Mutations in a two-helix minibinder against an abasic site processing protein

The binder covered a surface of the abasic site processing protein from Gemmatimonadota made up of a strand, adjoining helices and loops, and part of the C-terminal tail. Nonpolar patches lay there alongside acidic and basic side chains. All structures were predicted, and every binding outcome was computed from their interfaces rather than measured.

Target sequence: MCGRFGLSRPEKLKLERFGIIALPEETHPRFNIAPGTDVLVVRERKGEREAITLRWGLVPWWADDVAVGARMANARSDTAFTKPAFRDPMRQRRCLIPADVFYEWQAIPGERRKQPYAVGLRSREPFALGGIWDFWRPKEGGEGIATFAILTTEPNVLLSPIHDRMPVIVPADRFLTWLDARTPEPEVKELVQPFPSELMEAWFISPRVNKADEDDAGLLEPEAPASPRAEQLELG

Starting binder, 76 residues: MTKEEKRLKFQVFIHYYRLMLALAELRALIEAFKQGKGNSKKGKKKFRKTLKEIKYFSKQMLEYAKELEKARRKNQ

Backbone model:
């Protein structure tokens, strides 16, 4: 599950790659974005791209209860084309979630505590997670809510020792193709493939990230490996 | 030690550790194959995955080690 990420440098976004000219006025650095929060998203509506905030946790338009979104933060790309909650969004309502880091927790055999990693591009440039969105309205009327899920895929070789899934990362030269609802399904299936490991880097970070209300730049600081095995392999 | 040297050292260690684990897995797969096991579809897939990991982690470890050596010379 991809359950945490950050956009620490929103000013570094290359807006033209997304087909937009401005970010929302309230946009600010975030270091520990969690499900159930409002998140910067880029989507296409009526042939135009827009940057707005959506709630993380997809609520299908046909759902009886908005609460189902608490269980729908991620959608597996290998089943998203067929699952009722995801198939229509996958065909018609794809989106991009700007990020410059995501976090994964490695389960370690025989240990209760998981090892958190930060993951990003080696360049430290921003990237975009592939997502899907929907719009739900209460039956009684009133304000609806736009929500999204992050797509997941098989881990690449960098991520596979850490976790059994990774987020879909859309190549920057394919952002507009991803957003365009007319893009044929085979091409969309190409874009959900695991991102190249050699462009990415992962590092150990403090378990402070476990608390979703921690939200400062210090969360990104690399820490020494805690494993005695890693210390035994010291070079030099 | 500079921040850059520390980052590179950590990356060398992480990739070396992963390489060692993948080599241990390869050894186990070879032993299973000697015993007439591991020739299943799943066993062949695991073997290919393990070889891909060895190739990746060894290459990355060496690239990070070269960067670390370069960074150490700049700071002497």
């Amino acid at each position: 599950m991809c359950g945490r990420f950050g956009l620490s440098r929103p000013e570094k976004l290359k807006l033209e790659r997304f087909g937009i000219i401005a970010l929302p006025e309230e946009t600010h650095p975030r270091f520990n974005i969690a499900p159930g929060t409002d998140v910067l998203v880029v989507r296409e509506r009526k042939g135009e791209r827009e940057a707005i905030t959506l709630r993380w946790g997809l609520v299908p338009w046909w759902a009886d209860d908005v609460a189902v979104g608490a269980r729908m933060a991620n959608a597996r790309s290998d089943t998203a084309f067929t699952k009722p909650a995801f198939r229509d969004p996958m065909r018609q309502r794809r989106c991009l979630i700007p990020a410059d880091v995501f976090y994964e927790w490695q389960a370690i055999p025989g240990e209760r505590r998981k090892q958190p990693y930060a993951v990003g591009l080696r360049s430290r440039e921003p990237f975009a997670l592939g997502g899907i969105w929907d719009f739900w309205r209460p039956k009684e009327g009133g304000e609806g809510i736009a929500t999204f899920a992050i797509l997941t895929t098989e881990p690449n070789v960098l991520l596979s020792p850490i976790h059994d899934r990774m987020p879909v990362i859309v190549p920057a030269d394919r952002f507009l193709t991803w957003l365009d609802a007319r893009t044929p399904e085979p091409e969309v299936k190409e874009l959900v493939q695991p991102f190249p490991s050699e462009l990415m880097e992962a590092w150990f970070i403090s378990p402070r990230v476990n608390k979703a209300d921690e939200d400062d730049a210090g969360l990104l600081e690399p820490e020494a490996p805690a494993s005695p095995r890693a210390e035994q392999l010291e070079l030099g | 030690m500079t921040k850059e040297e520390k980052r590179l050292k950590f990356q060398v260690f992480i990739h070396y550790y992963r390489l060692m684990l993948a080599l241990a897995e390869l050894r186990a797969l070879i032993e299973a194959f000697k015993q007439g096991k591991g020739n299943s579809k799943k066993g062949k897939k695991k073997f290919r995955k393990t070889l891909k990991e060895i190739k990746y982690f060894s290459k990355q470890m060496l690239e990070y080690a070269k960067e670390l050596e370069k960074a150490r010379r700049k700071n002497q």

The binder's first helix lay against the target's Glu201–Phe204 strand and tail, while its second met target Val157, Pro161, Ser197 and Arg122. Each round mutated the incumbent, the best design so far. Residues belong to the binder unless assigned to the target.

Round 1. Phe13 to Met, Phe57 to Lys and Gln60 to Glu were together predicted to weaken binding. The phenylalanines had rested on target Leu233 and Pro161, respectively, and Gln60 had hydrogen-bonded to target Arg122. The variant could not be placed reliably and was discarded; losing aromatic packing was one possible cause.

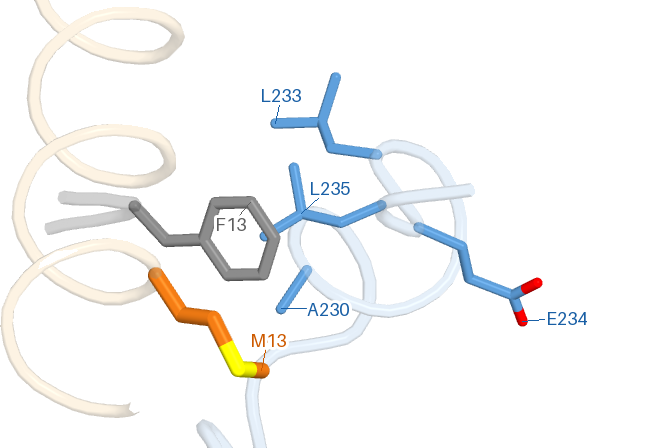
Phe13 to Met near target Ala230, Leu233 and Leu235, with the old side chain gray, the new one orange and target residues blue. Dashes in these pictures mark polar contacts in a single prediction; the text counts only contacts that most of the models share.

Round 2. Gln11 to His was predicted to impair binding and was dropped. Glutamine had lain against target Glu201 and hydrogen-bonded to the backbone of target Ala202. No dependable pose emerged, perhaps because the rigid ring could not reproduce that bond.

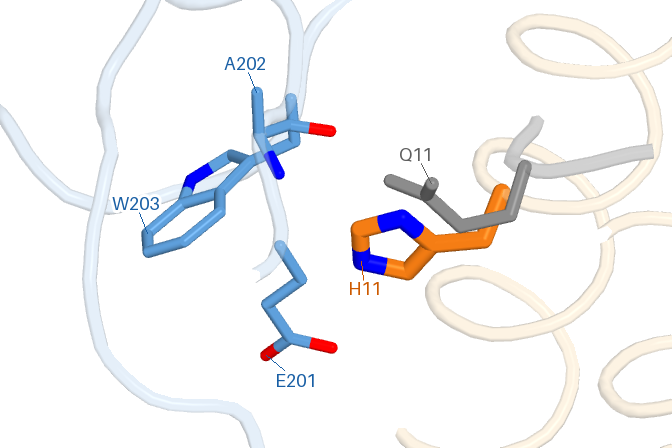
Gln11 to His beside target Glu201, Ala202 and Trp203.

Round 3. Lys9 to Ala left predicted binding about the same, so the incumbent stayed. Neither residue at this first-helix position touched the target consistently, and the loss of Phe10's contact with target Ala224 had little apparent cost.

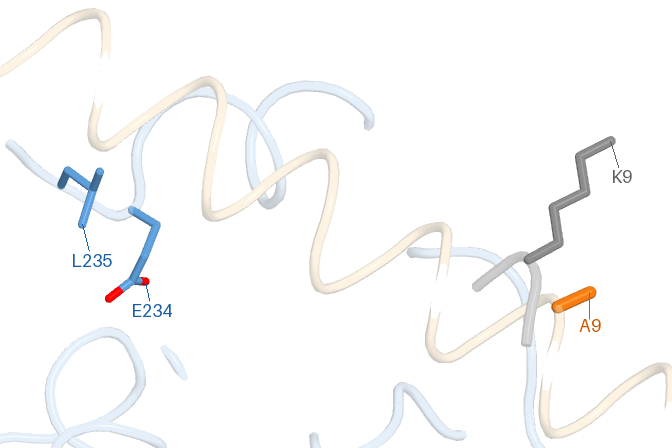
Lys9 to Ala near target Glu234 and Leu235.

Round 4. Tyr64 to Asn, in the second helix, was predicted to weaken binding. Tyrosine had leaned on target Arg122 and hydrogen-bonded to both it and target Glu201, a bridge probably beyond asparagine's reach. The variant's placement was uncertain, and tyrosine was retained.

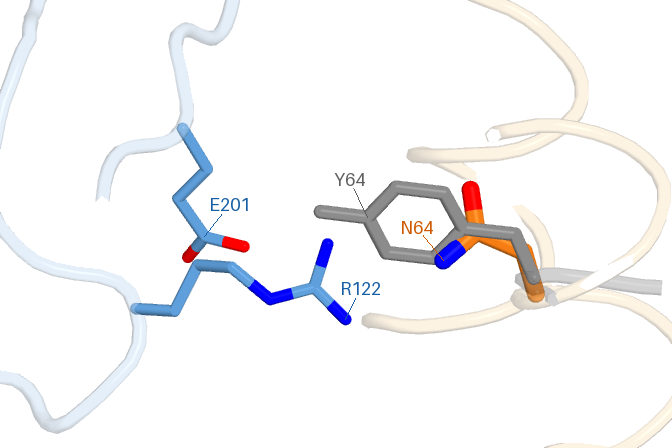
Tyr64 to Asn beside target Arg122 and Glu201.

Round 5. Leu21 to Gln was predicted to improve binding and entered the incumbent. Neither side chain made a steady target contact, although Phe13, on the same helix, gained packing against target Ala230. The contacts offered no direct explanation.

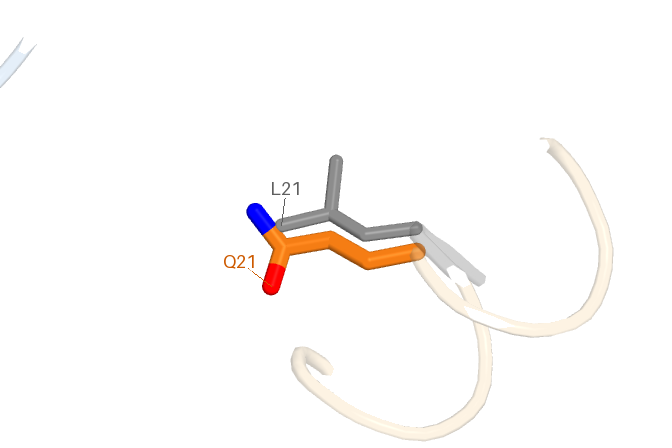
Leu21 to Gln, with no target residue close enough to draw.

Round 6. Gln11 to Glu, Phe13 to Arg and Arg18 to Gly were predicted to impair binding severely and were rejected. In the incumbent, Gln11 bonded to the target strand, Phe13 nestled among target Phe204, Pro225, Ala230 and Leu233, and Arg18 hydrogen-bonded to target Gln106 and Tyr117. No trustworthy pose remained. A lost hydrogen-bond donor, a charge in a nonpolar patch or a helix-loosening glycine could each have contributed.

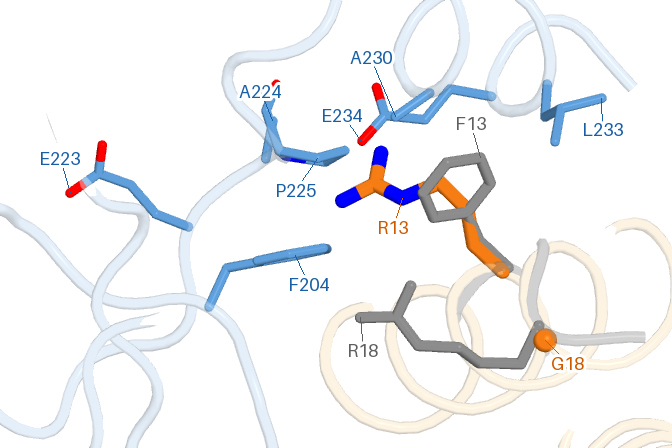
Phe13 to Arg and Arg18 to Gly, laid onto the earlier pose, with target Phe204, Pro225, Ala230 and Leu233.

Round 7. Combining Phe13 to Arg, Tyr56 to Arg and Phe57 to Met was predicted to weaken binding greatly. Besides Phe13's contacts, this put at stake the packing of Tyr56 on target Val157, Leu158 and Ser197, and of Phe57 on target Val157 and Pro161. Arginines probably suited these largely nonpolar surfaces poorly, but the discarded variant gave no reliable pose to inspect.

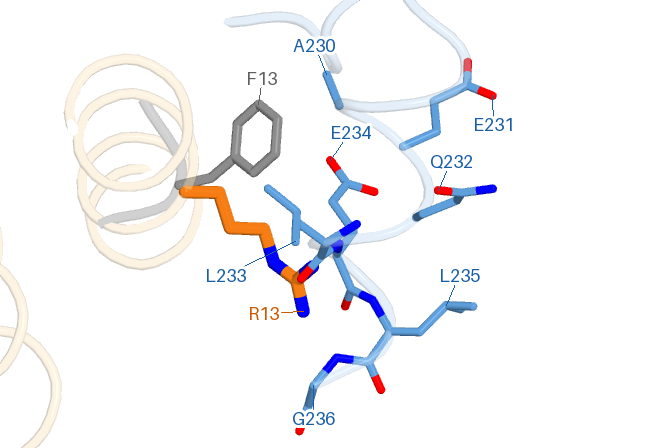
Phe13 to Arg, laid onto the earlier pose, near target Ala230 through Gly236.

Round 8. Tyr16 to Met made little difference to predicted binding and was not kept. Both residues reached target Leu233 from the first helix, suggesting that this contact did not need a ring.

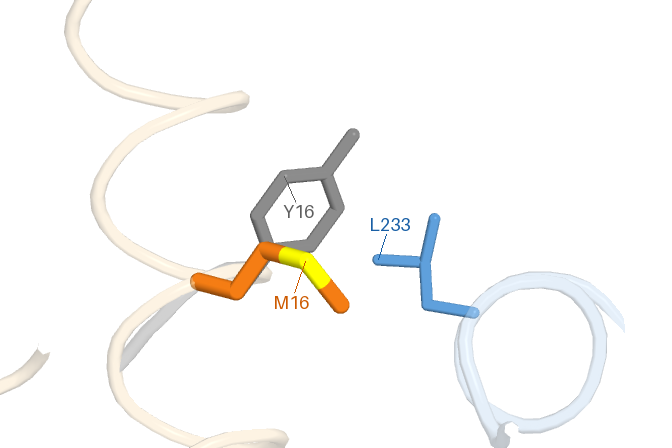
Tyr16 to Met beside target Leu233.

Round 9. Glu53 to Gln was predicted to strengthen binding and was carried forward. This second-helix residue stayed against target Val157 and gained a hydrogen bond to target Ser160. Glutamate had made that bond in the starting design, so removing a charge beside valine may have mattered more.

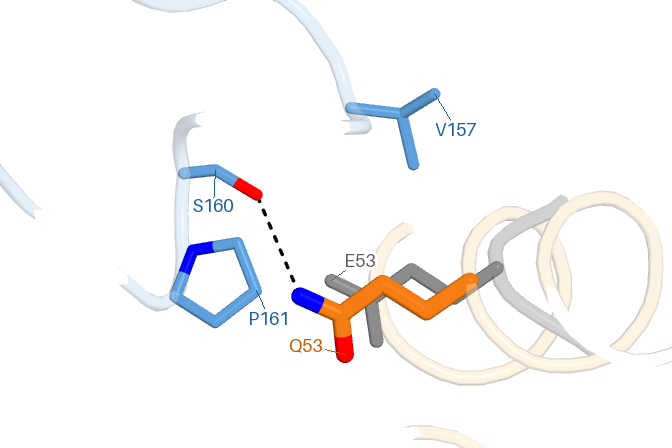
Glu53 to Gln beside target Val157, Ser160 and Pro161.

Round 10. Gln11 to His with Leu68 to Val was predicted to impair binding sharply. The pair yielded no credible pose and was dropped. Leu68 had no lasting target contact, whereas Gln11 bonded to the backbone of target Ala202; given round 2, histidine was the likelier cause.

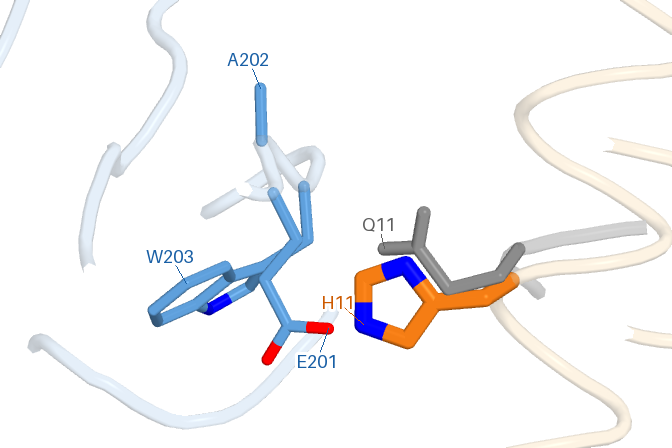
Gln11 to His with target Glu201, Ala202 and Trp203.

Round 11. With Phe13 to Tyr, predicted binding was essentially unchanged. Tyrosine kept the contacts with target Pro225, Ala230 and Leu233 and added target Phe204 and Leu235. Lys9 also reached target Leu235, and Gln11 hydrogen-bonded to target Glu201. These additions brought no clear benefit, and phenylalanine stayed.

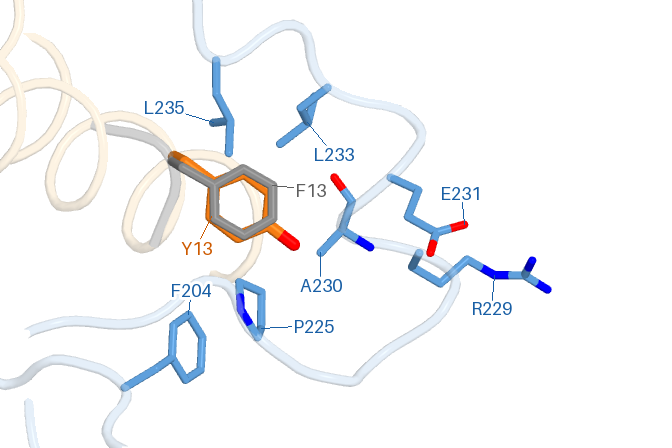
Phe13 to Tyr among target Phe204, Pro225, Ala230, Leu233 and Leu235.

Round 12. Ile14 to Leu and Glu25 to Met were jointly predicted to improve binding, and both were adopted. Isoleucine had pressed against target Phe204, whereas leucine only grazed target Tyr117, Ala202 and Phe204. Position 25 had no steady contact before or after. The benefit may have been indirect, since Phe10 gained packing on target Trp203 and Phe204, and Phe13 on target Leu235.

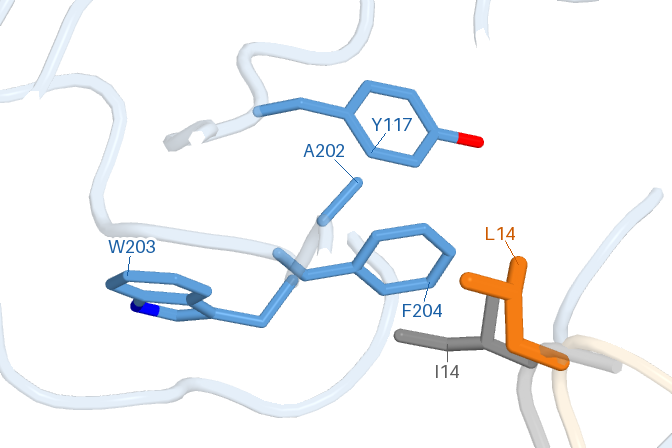
Ile14 to Leu near target Tyr117, Ala202, Trp203 and Phe204.

Round 13. Gln53 to Met with Phe57 to His was predicted to weaken binding, and the incumbent stood. Methionine preserved the contact with target Val157, but histidine merely brushed target Val157 and Pro161, where phenylalanine had packed. Poorer coverage by the smaller, more polar ring was a plausible cause, though it was not tested alone.

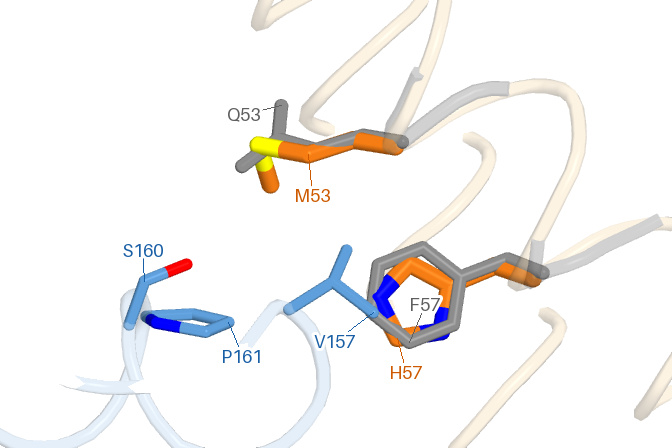
Gln53 to Met and Phe57 to His beside target Val157, Ser160 and Pro161.

Round 14. Ala28 to Gln, Tyr56 to Phe and Glu63 to Lys were predicted to strengthen binding and were all retained. Gln28 hydrogen-bonded to the target backbone at Glu231 and Leu233. Phe56 still covered target Val157, Leu158 and Ser197 but lacked tyrosine's bond to the Ser197 backbone and its contact with target Glu198. Lys63 sat near target Arg122, a presumably unfavorable pairing of like charges. The pose also shifted: Phe13 and Tyr17 gained target Phe204, Phe10 left it, and Tyr17 reached target Pro228. No single mutation could be credited.

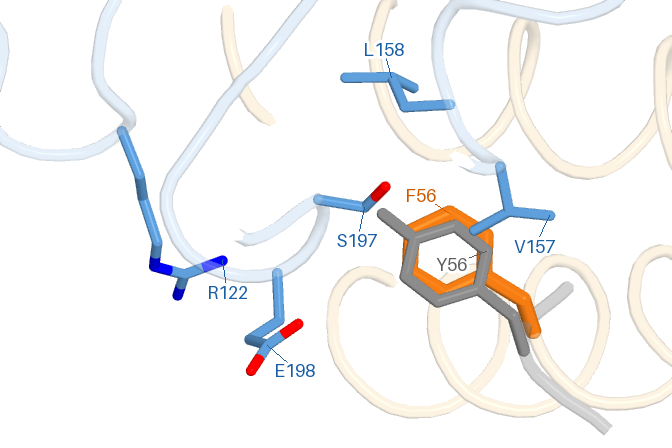
Tyr56 to Phe near target Val157, Leu158, Ser197 and Glu198.

Round 15. Arg18 to Leu was predicted to improve binding greatly, giving a new incumbent. Leucine gave up arginine's hydrogen bonds to target Gln106 and Tyr117 but remained against target Pro161. Leu14 gained packing on target Trp203, and Tyr17 met target Pro225 and bonded to the backbone of target Ser227, while Gln21 and Met25 lost tail contacts. A compact nonpolar residue may have avoided the cost of burying a charge and let the first helix settle better.

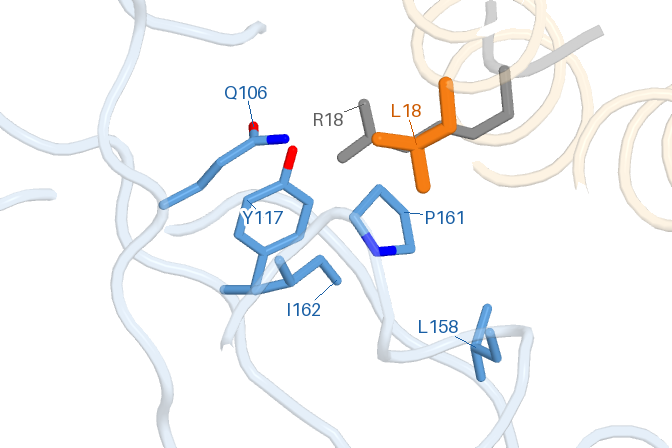
Arg18 to Leu among target Gln106, Tyr117, Leu158, Pro161 and Ile162.

Round 16. Phe13 to Tyr had no appreciable effect on predicted binding and was set aside. Both rings lay against target Phe204 and Pro225, and the hydroxyl apparently added nothing.

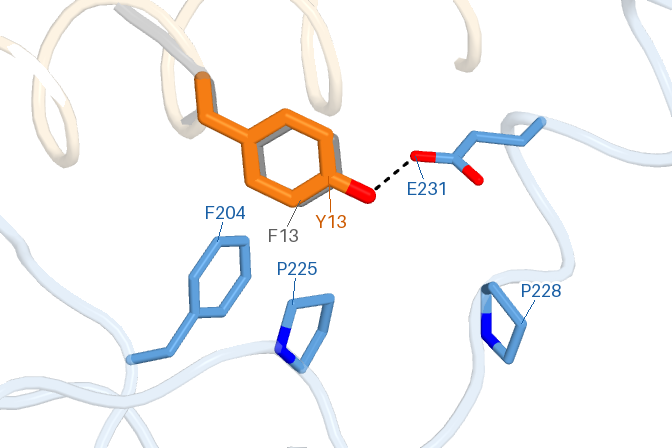
Phe13 to Tyr near target Phe204, Pro225 and Pro228.

Round 17. Arg7 to His, Phe13 to Tyr and Leu14 to Glu were predicted to weaken binding substantially and were rejected. His7 lost the salt bridge to target Glu201, and Tyr13 kept only target Pro225. Glu14 hydrogen-bonded to the backbone of target Phe204 but lost target Tyr117 and Ala202, while Tyr17 lost its bond to target Ser227. Because Tyr13 alone had been neutral, the broken salt bridge, a carboxylate among aromatic residues, or both were the likely causes.

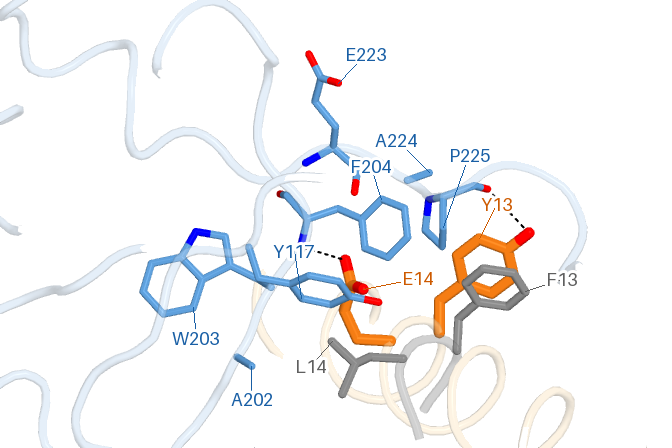
Leu14 to Glu and Phe13 to Tyr near target Tyr117, Trp203, Phe204 and Pro225.

The best design was that of round 15, which had a confidently modelled interface and was predicted to bind far better than the start. Its mutated residues were Leu14, Leu18, Gln21, Met25, Gln28, Gln53, Phe56 and Lys63.

Final binder: MTKEEKRLKFQVFLHYYLLMQALAMLRQLIEAFKQGKGNSKKGKKKFRKTLKQIKFFSKQMLKYAKELEKARRKNQ

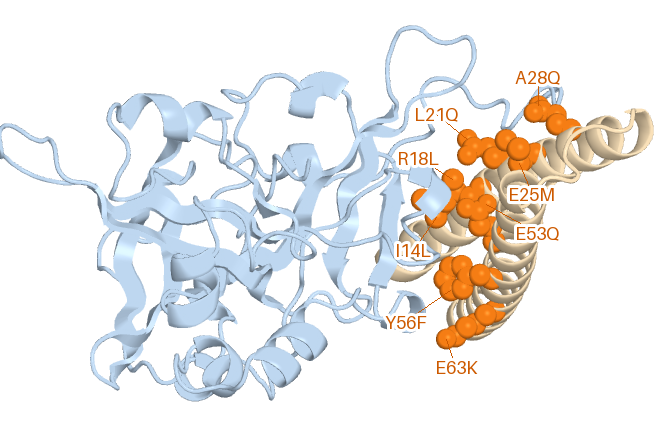
The final complex, with the target pale blue, the binder pale orange and side chains that differ from the start as orange spheres.

Overall, the predictions favored a nonpolar center flanked by well-placed polar groups. On the first helix, this meant Leu14 against target Tyr117, Trp203 and Phe204, Leu18 on target Pro161, and aromatic rings at 13 (Phe or Tyr) and 17 over target Phe204 and Pro225. On the second, it meant aromatics at 56 and 57 across target Val157, Leu158 and Pro161, with neutral Gln53 beside target Ser160. The favored polar contacts joined Gln11 to the backbone of target Ala202, Tyr64 to target Arg122 and Glu201, Arg7 to target Glu201, and Gln21 to target Gln106. Positions 9 and 16 tolerated the mutations tried. The predictions argued against His11, Asn64 and keeping Arg18, and, from combined mutations only, against charged residues at 13, 14, 56 or 57 and histidine at 7 or 57.